# Single substitutions in a minibinder against the IS904 transposase

The target is the transposase of the bacterial insertion sequence element IS904.

Target sequence: MHRRPSKQQVEREILSEKIKAVFHEHKGRYGAVRITKVLHNTGIMTNTKRVGKLMHLMGLYAKGSRYKYKHYNRKGASLSRPNLINQIFKATAPNKVWLGDMTYIPTKEGTLYLAVNIDVFSRKIVGWSMSSRMQDKLVRDCFLQACGKEHPQPGLIVHTDQGSQYTSSRYQSTLRQVGAQSSMSRKGNPYDNAMMESFYKTLKRELINDAHFETRAEATQEIFKYIETYYNTKRMHSGLDYKSPKDFEKYNS

Starting binder, 64 residues: DPNRKTTIYLLKVGDTYYILPETNYIDKKTGKPEFDSILALKTKDKALFEAKAEEFRKYHPVVE

Predicted complex (target, then binder):
């Protein structure tokens, strides 16, 4: 003899399946807050506390949930201080201020370097390039890609650190040719590029840390897909009122 | 150049078309393998994508 589930048990099971579907659609990147926002956007009435409880019962944990907690609770001036670049370079429209920086990605065949440009207004990655070599060509190609996609007006500010790639005459000449102005952080100041650090931390948490790339080609394709098909177009950000960079740019520009 | 190979990746994601060249070569001075990649095209225009892809096929191996 079997018992029929209650109406409340059926509704809970339906909600649990919807939560699971959203969690896997986003490849385990979303926690309770972002999943609740997705469900609200589809007309489902629930709250973060209930979503979080159901996720825990199902054993669903967002990628890097313990990593994010450790960063927030870690004592350090960079975590507790306001982002001065956002205060100084508060952009009111797209393509007024770009950030530029580089990071490296391990692969079994060697290091892959990634350069990006981020639009300060929308947090959109407007340009990227990848290479096995960390040369001025890497950052120059990134910038030219961004210009070809965004068509910025003269007067664009591009803010970077003082790395040799950014101080090179070739890179600086390229900025001048399009009427862009170079701005550079003080040497050794970790607070000048917090928005770029947030992107790299998100990239590592959501893609790189769980990947074991065999080749640079594999890494390039996965990073390209992450930037172009997920980060810019789908990924909600708390600092953008839980909009993706593209949605934020569309509705606030 | 037998030490330089560019492979063209053609990608469609949703309604958007991408062309991603990836170049592998041996650095002549160090003898070590090196790698470069940059996005060559992103468009929703299928005709532009097909024209540009055909241009690359003339000179490089292409992978879907």
């Amino acid at each position: 003899m079997h018992r029929r589930p209650s109406k409340q048990q059926v509704e809970r099971e339906i909600l649990s399946e919807k939560i699971k579907a959203v969690f896997h659609e986003h490849k385990g990147r979303y926690g309770a807050v972002r999943i609740t926002k997705v469900l609200h956007n589809t007309g489902i009435m629930t709250n973060t506390k209930r979503v979080g409880k159901l996720m825990h019962l199902m054993g669903l944990y967002a990628k890097g949930s313990r990593y994010k907690y450790k960063h927030y609770n870690r004592k350090g001036a960079s975590l507790s201080r306001p982002n001065l670049i956002n205060q100084i370079f508060k952009a009111t429209a797209p393509n007024k201020v770009w950030l530029g920086d580089m990071t490296y990605i391990p692969t079994k065949e060697g290091t892959l370097y990634l350069a990006v440009n981020i639009d300060v207004f929308s947090r959109k990655i407007v340009g990227w390039s990848m290479s096995s070599r960390m040369q001025d060509k890497l950052v120059r190609d990134c910038f030219l890609q961004a210009c070809g996609k965004e068509h910025p007006q003269p007067g664009l500010i591009v803010h970077t650190d003082q790395g040799s790639q950014y101080t090179s005459s070739r890179y600086q000449s390229t900025l001048r040719q399009v009427g862009a102005q170079s701005s550079m952080s003080r040497k050794g100041n970790p607070y000048d590029n917090a928005m770029m650090e947030s992107f790299y931390k998100t990239l590592k948490r959501e893609l790189i840390n769980d990947a074991h790339f065999e080749t640079r080609a594999e890494a390039t394709q996965e990073i390209f897909k992450y930037i172009e098909t997920y980060y810019n177009t789908k990924r909600m950000h708390s600092g953008l009122d839980y909009k993706s960079p593209k949605d934020f740019e569309k509705y606030n520009s | 150049d037998p030490n330089r190979k560019t492979t063209i990746y053609l990608l469609k994601v949703g309604d958007t078309y991408y062309i991603l060249p990836e170049t592998n070569y041996i650095d002549k001075k160090t003898g070590k393998p090196e790698f470069d990649s940059i996005l060559a095209l992103k468009t929703k225009d299928k005709a532009l994508f097909e024209a540009k892809a055909e241009e690359f096929r003339k000179y490089h191996p292409v992978v879907e």

The site on the target comprises a strand (W128 to S131), the following loop (S132, R133), the strand residue L112, and helical surfaces spanning D141 to K149 and R216 to T229. The binder meets it mainly through its own strands.

All structures and binding effects described here are computed, not measured. Each candidate is compared with the baseline, the best design up to that point.

## 1. Candidate K42S

After K42S, predicted affinity for the target is about the same. Serine removes the salt bridge from the binder's fourth strand to target E228 and makes no lasting contact of its own, so this charge pair appears to contribute little. K42 is retained.

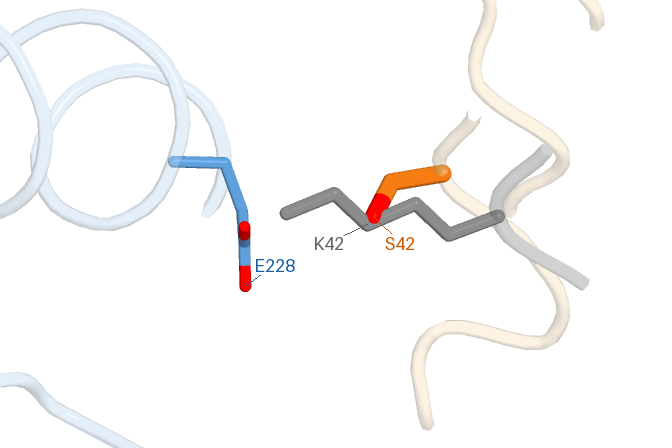
K42S beside target E228, with the old side chain in gray, the new one in orange and the target residue in blue. These views use one predicted model apiece and draw its polar contacts as dashes; a bond that most other predictions lack is treated as absent in the text.

## 2. Candidate S37A

The S37A variant is predicted to bind far more weakly than the baseline. S37, in the binder's third strand, shares a backbone hydrogen bond with target M130, whereas the variant has no reliable pose. Alanine could make the same bond, so that contact does not explain the loss.

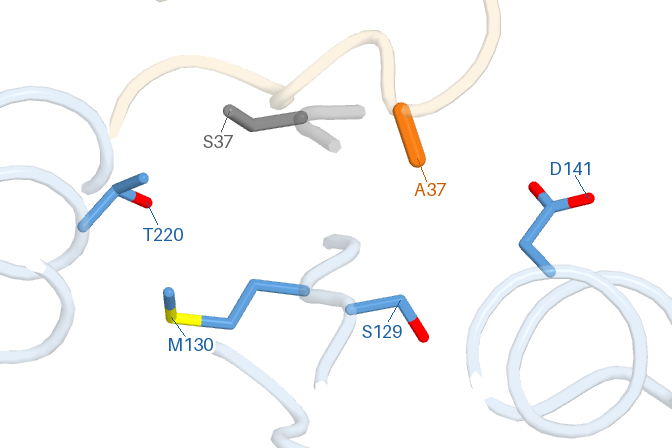
S37A overlaid on the baseline pose, with target S129, M130, D141 and T220.

## 3. Candidate E34D

When E34D is modeled, the complex is strongly destabilized. The binder's third-strand glutamate hydrogen-bonds to target S132 and rests against R133. The variant's placement is uncertain, but since aspartate keeps the charge, its shorter reach may be responsible.

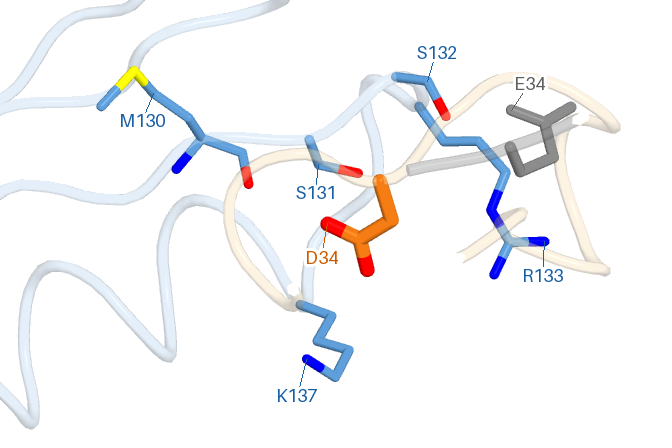
E34D superimposed on the baseline pose, near target S131, S132 and R133.

## 4. Candidate L20Y

With L20Y, the binder's predicted affinity falls. This second-strand leucine sits against target W128 and F224, and no dependable binding mode emerges with tyrosine. A larger ring with a polar tip may fit poorly against these two aromatic side chains.

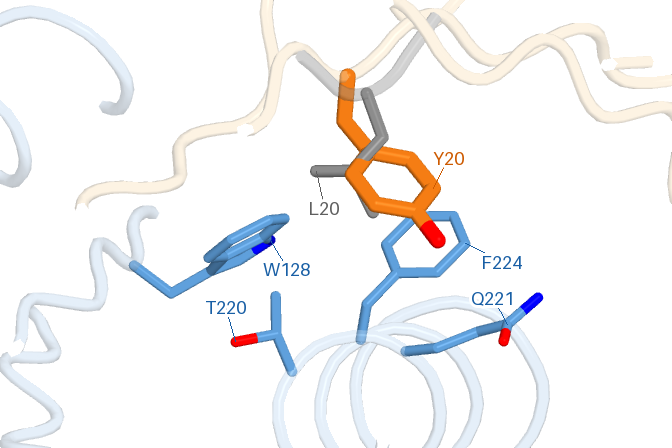
L20Y with target W128, T220, Q221 and F224.

## 5. Candidate D36L

After D36L, computed affinity is lower. The aspartate, in the binder's third strand, hydrogen-bonds to target S131. A leucine side chain cannot do so, which plausibly accounts for the decline, although the variant's contacts are unresolved.

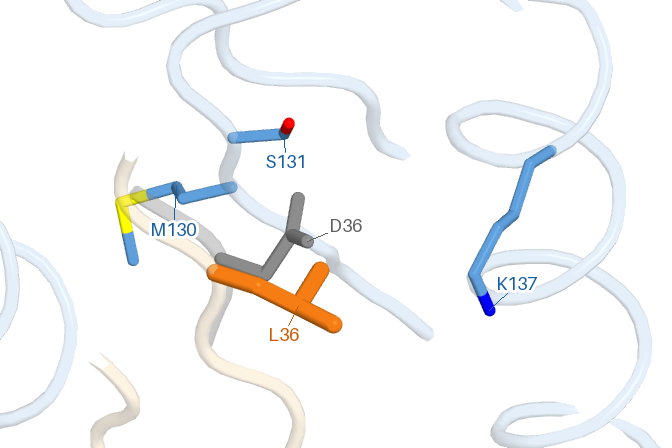
D36L beside target M130, S131 and K137.

## 6. Candidate I38N

Against the baseline, the I38N variant is expected to bind much more weakly. The isoleucine lies in a binder loop and leans on target D141; with asparagine, the binder cannot be placed reliably. Nonpolar bulk may matter here despite the charged neighbor.

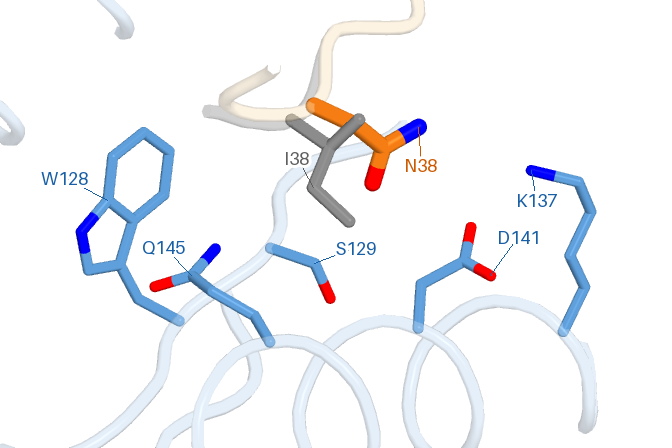
I38N laid onto the baseline pose, near target S129, D141 and Q145.

## 7. Candidate E22R

Modeling E22R gives a greatly destabilized complex. The glutamate, on the binder's second strand, touches target A217, and the variant lacks a well-defined pose. Alanine offers no partner for a charge, and the longer arginine is probably harder to accommodate.

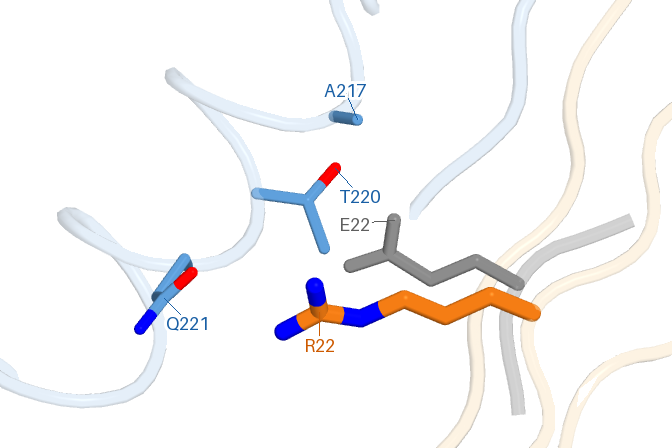
E22R facing target A217, T220 and Q221.

## 8. Candidate L39R

With L39R, predicted affinity drops sharply. Leucine in this binder loop lies against target W128, while the arginine variant has no trustworthy placement. A charged group is presumably a poor replacement for compact hydrocarbon on the indole ring.

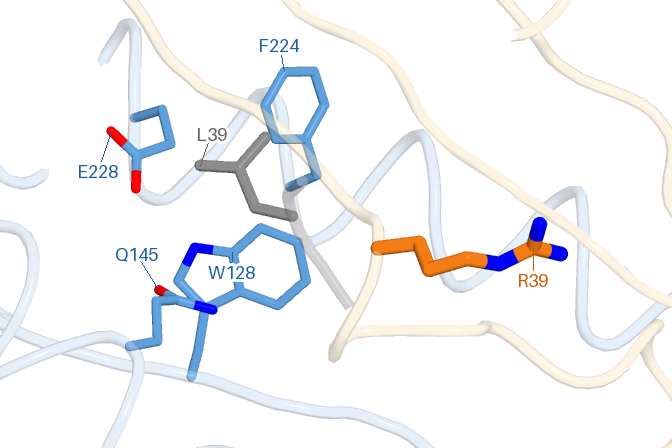
L39R overlaid on the baseline pose, with target W128, Q145, F224 and E228.

## 9. Candidate Y25R

After Y25R, modeled affinity is far lower. The binder's second-strand tyrosine both lies along target R133 and hydrogen-bonds to it. The new contacts are uncertain, but losing the ring and bringing two positive charges together could each be costly.

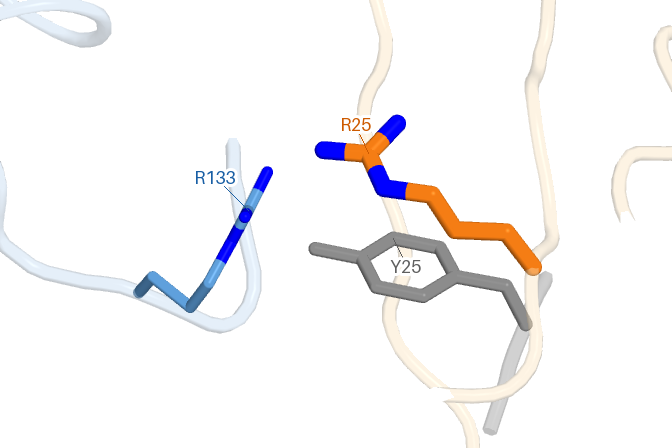
Y25R next to target R133.

## 10. Candidate E22I

The E22I variant is predicted to bind more tightly than the baseline, which is still the starting design. Where glutamate touches only target A217, isoleucine also reaches T220 and Q221. Taken with E22R, this suggests that the helical patch prefers compact nonpolar packing to either charge. Elsewhere, binder E34 gains a salt bridge to target R133, and binder F35 gains packing against target S131. E22I is carried forward.

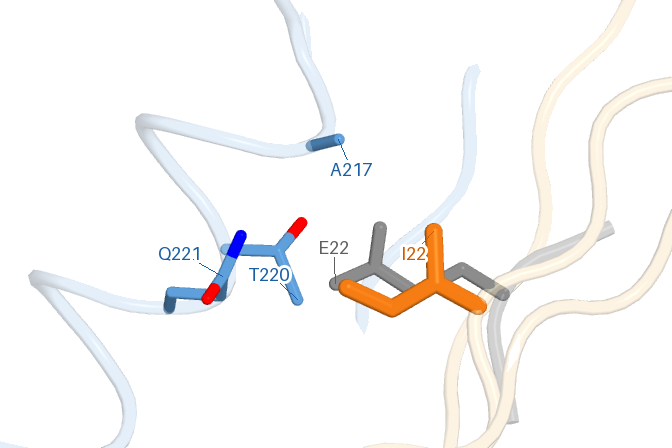
E22I facing target A217, T220 and Q221.

## 11. Candidate L39K

When L39K is modeled, the complex is severely destabilized. In the current baseline the loop leucine contacts both target W128 and F224; lysine leaves the binding mode undefined. As with arginine, positive charge seems ill suited to this position.

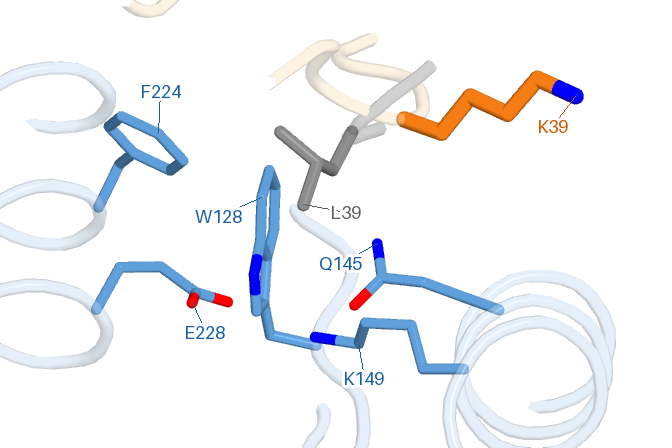
L39K among target W128, Q145, K149, F224 and E228.

## 12. Candidate V13F

With V13F, predicted affinity rises. Valine on the binder's first strand reaches only target T229, whereas phenylalanine also meets F224 and K225. The larger ring likely helps by burying more of the helix surface. V13F joins the baseline.

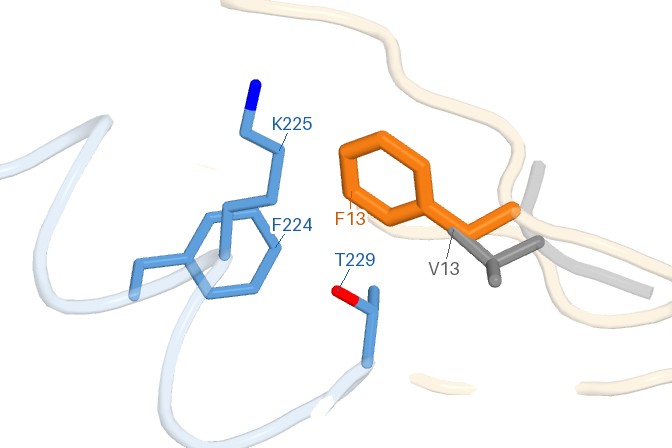
V13F with target F224, K225 and T229.

## 13. Candidate L11Y

After L11Y, computed affinity is higher. Tyrosine preserves this first-strand position's contact with target F224 and adds a hydrogen bond to Q221, while binder I38 gains contact with target S129. A hydroxyl-bearing ring appears to suit a spot with both aromatic and polar neighbors. L11Y is kept.

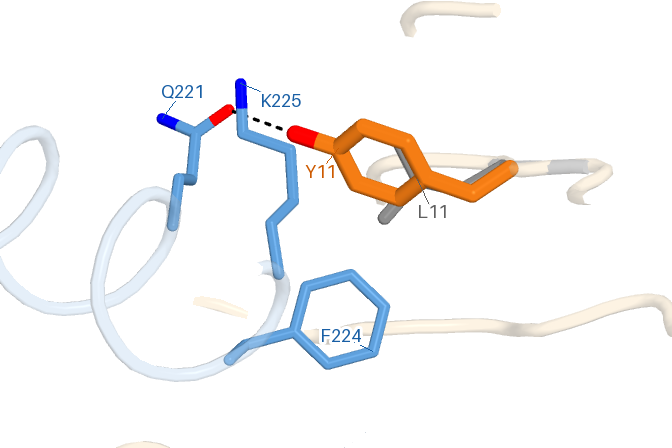
L11Y beside target Q221, F224 and K225.

## 14. Candidate D27N

The D27N variant and the baseline are predicted to bind about equally. The binder's second-strand aspartate forms a salt bridge with target R133, which neutral asparagine only grazes. The bridge thus seems dispensable, but the substitution is not adopted.

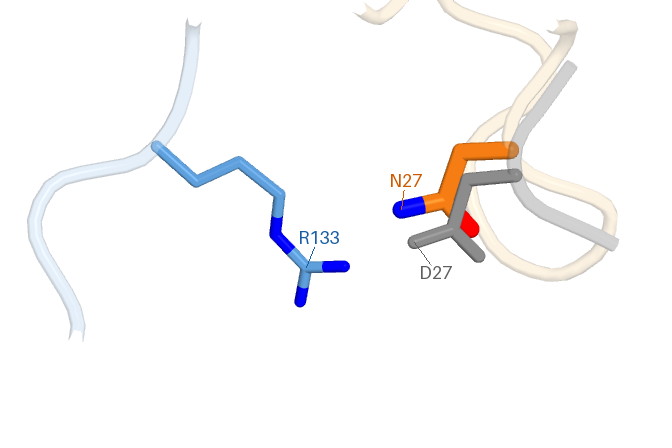
D27N next to target R133.

## 15. Candidate S37A

When S37A is modeled on the current baseline, the complex is essentially unaffected. Alanine keeps the backbone bond to target M130 and adds contact with T220. Binder Y25 gains a hydrogen bond to target R133, while binder L20 loses contact with target Q221. The contrast with candidate 2 suggests that the intervening substitutions make the interface more tolerant. S37 stays.

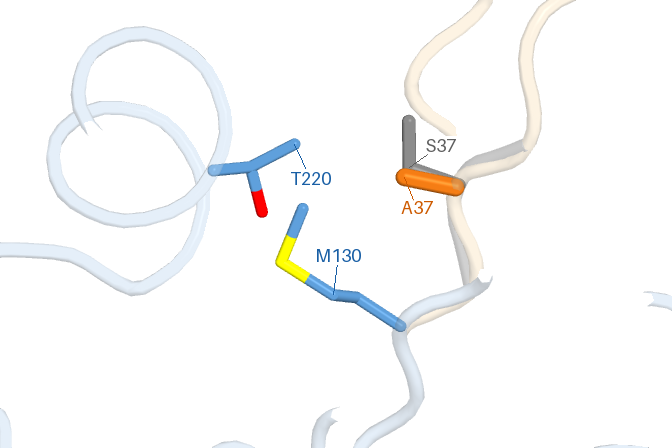
S37A with target M130 and T220.

## 16. Candidate Y25Q

With Y25Q, expected affinity falls steeply. Binder Y25 only brushes target R133 in this baseline, and the variant cannot be positioned with confidence, so the contacts do not explain so large a loss. Since arginine also fares badly, the ring may support the binder's own structure.

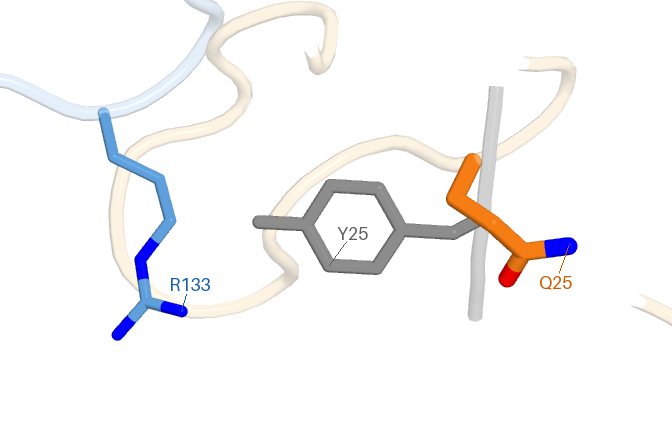
Y25Q superimposed on the baseline pose, beside target R133.

## 17. Candidate L39Y

After L39Y, predicted affinity is lower. Tyrosine in the binder loop still meets target W128, adds contacts with Q145 and K149, and hydrogen-bonds to K149, but it loses F224. Leucine's nonpolar fit across both aromatic residues is apparently worth more than these additions.

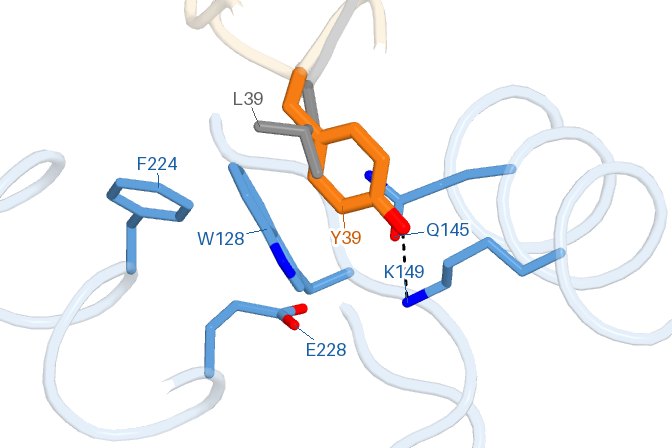
L39Y among target W128, Q145, K149, F224 and E228.

## 18. Candidate E50K

The E50K variant is computed to bind about as well as the baseline. Neither side chain at this position in the binder's helix makes a persistent target contact, which probably explains why reversing the charge matters little. E50 is retained.

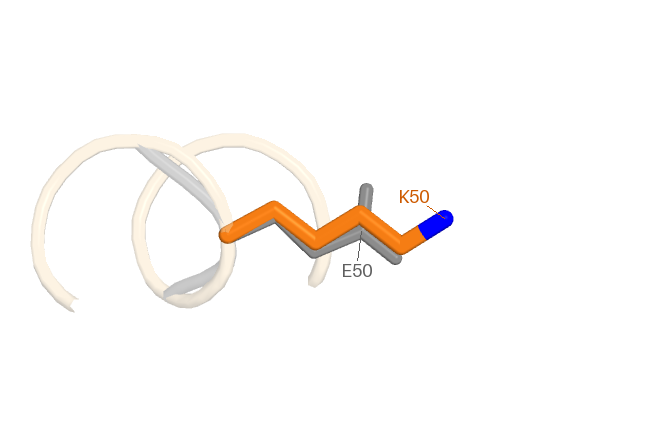
E50K with the baseline binder laid onto the new pose and no target residue near enough to draw.

## The final design and what the target favors

The best design is E22I+V13F+L11Y. It is predicted to bind far better than the starting design, and its interface is modeled with confidence.

Final sequence: DPNRKTTIYLYKFGDTYYILPITNYIDKKTGKPEFDSILALKTKDKALFEAKAEEFRKYHPVVE

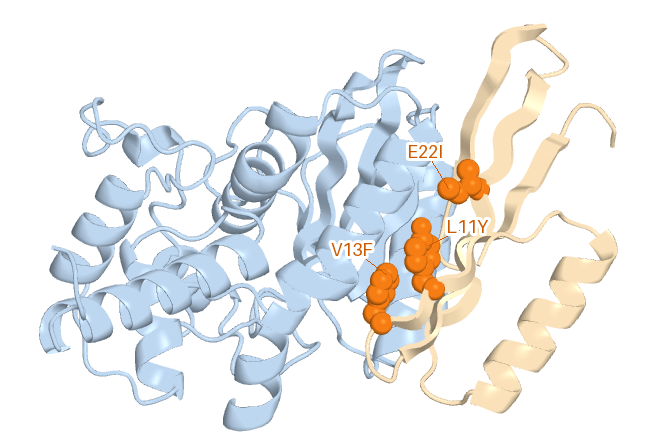
The final complex, with the target in pale blue, the binder in pale orange and the E22I+V13F+L11Y side chains as orange spheres.

The predictions favor broad, largely nonpolar coverage of the target helix from A217 to T229. On the binder, this means isoleucine rather than a charged residue at 22, an aromatic ring at 13, and a tyrosine at 11 that can hydrogen-bond to target Q221. Binder Y9 and Y18 contact the same helix but are not varied. Against target W128 and F224, leucine is favored at binder positions 20 and 39; tyrosine at either, or positive charge at 39, is best avoided.

The binder's third strand holds target M130 to S132 through backbone hydrogen bonds from F35 and S37, and the untested F35 ring lies against target L112, R216, A217 and T220. Around this pairing, the models prefer a binder with the full reach of glutamate at 34, hydrogen-bonding aspartate at 36, nonpolar isoleucine at 38 and tyrosine at 25. Serine is the safer choice at 37, since alanine is tolerated only in the improved background. The salt bridges from binder D27 and K42, taken singly, and the charge at 50 have little predicted effect.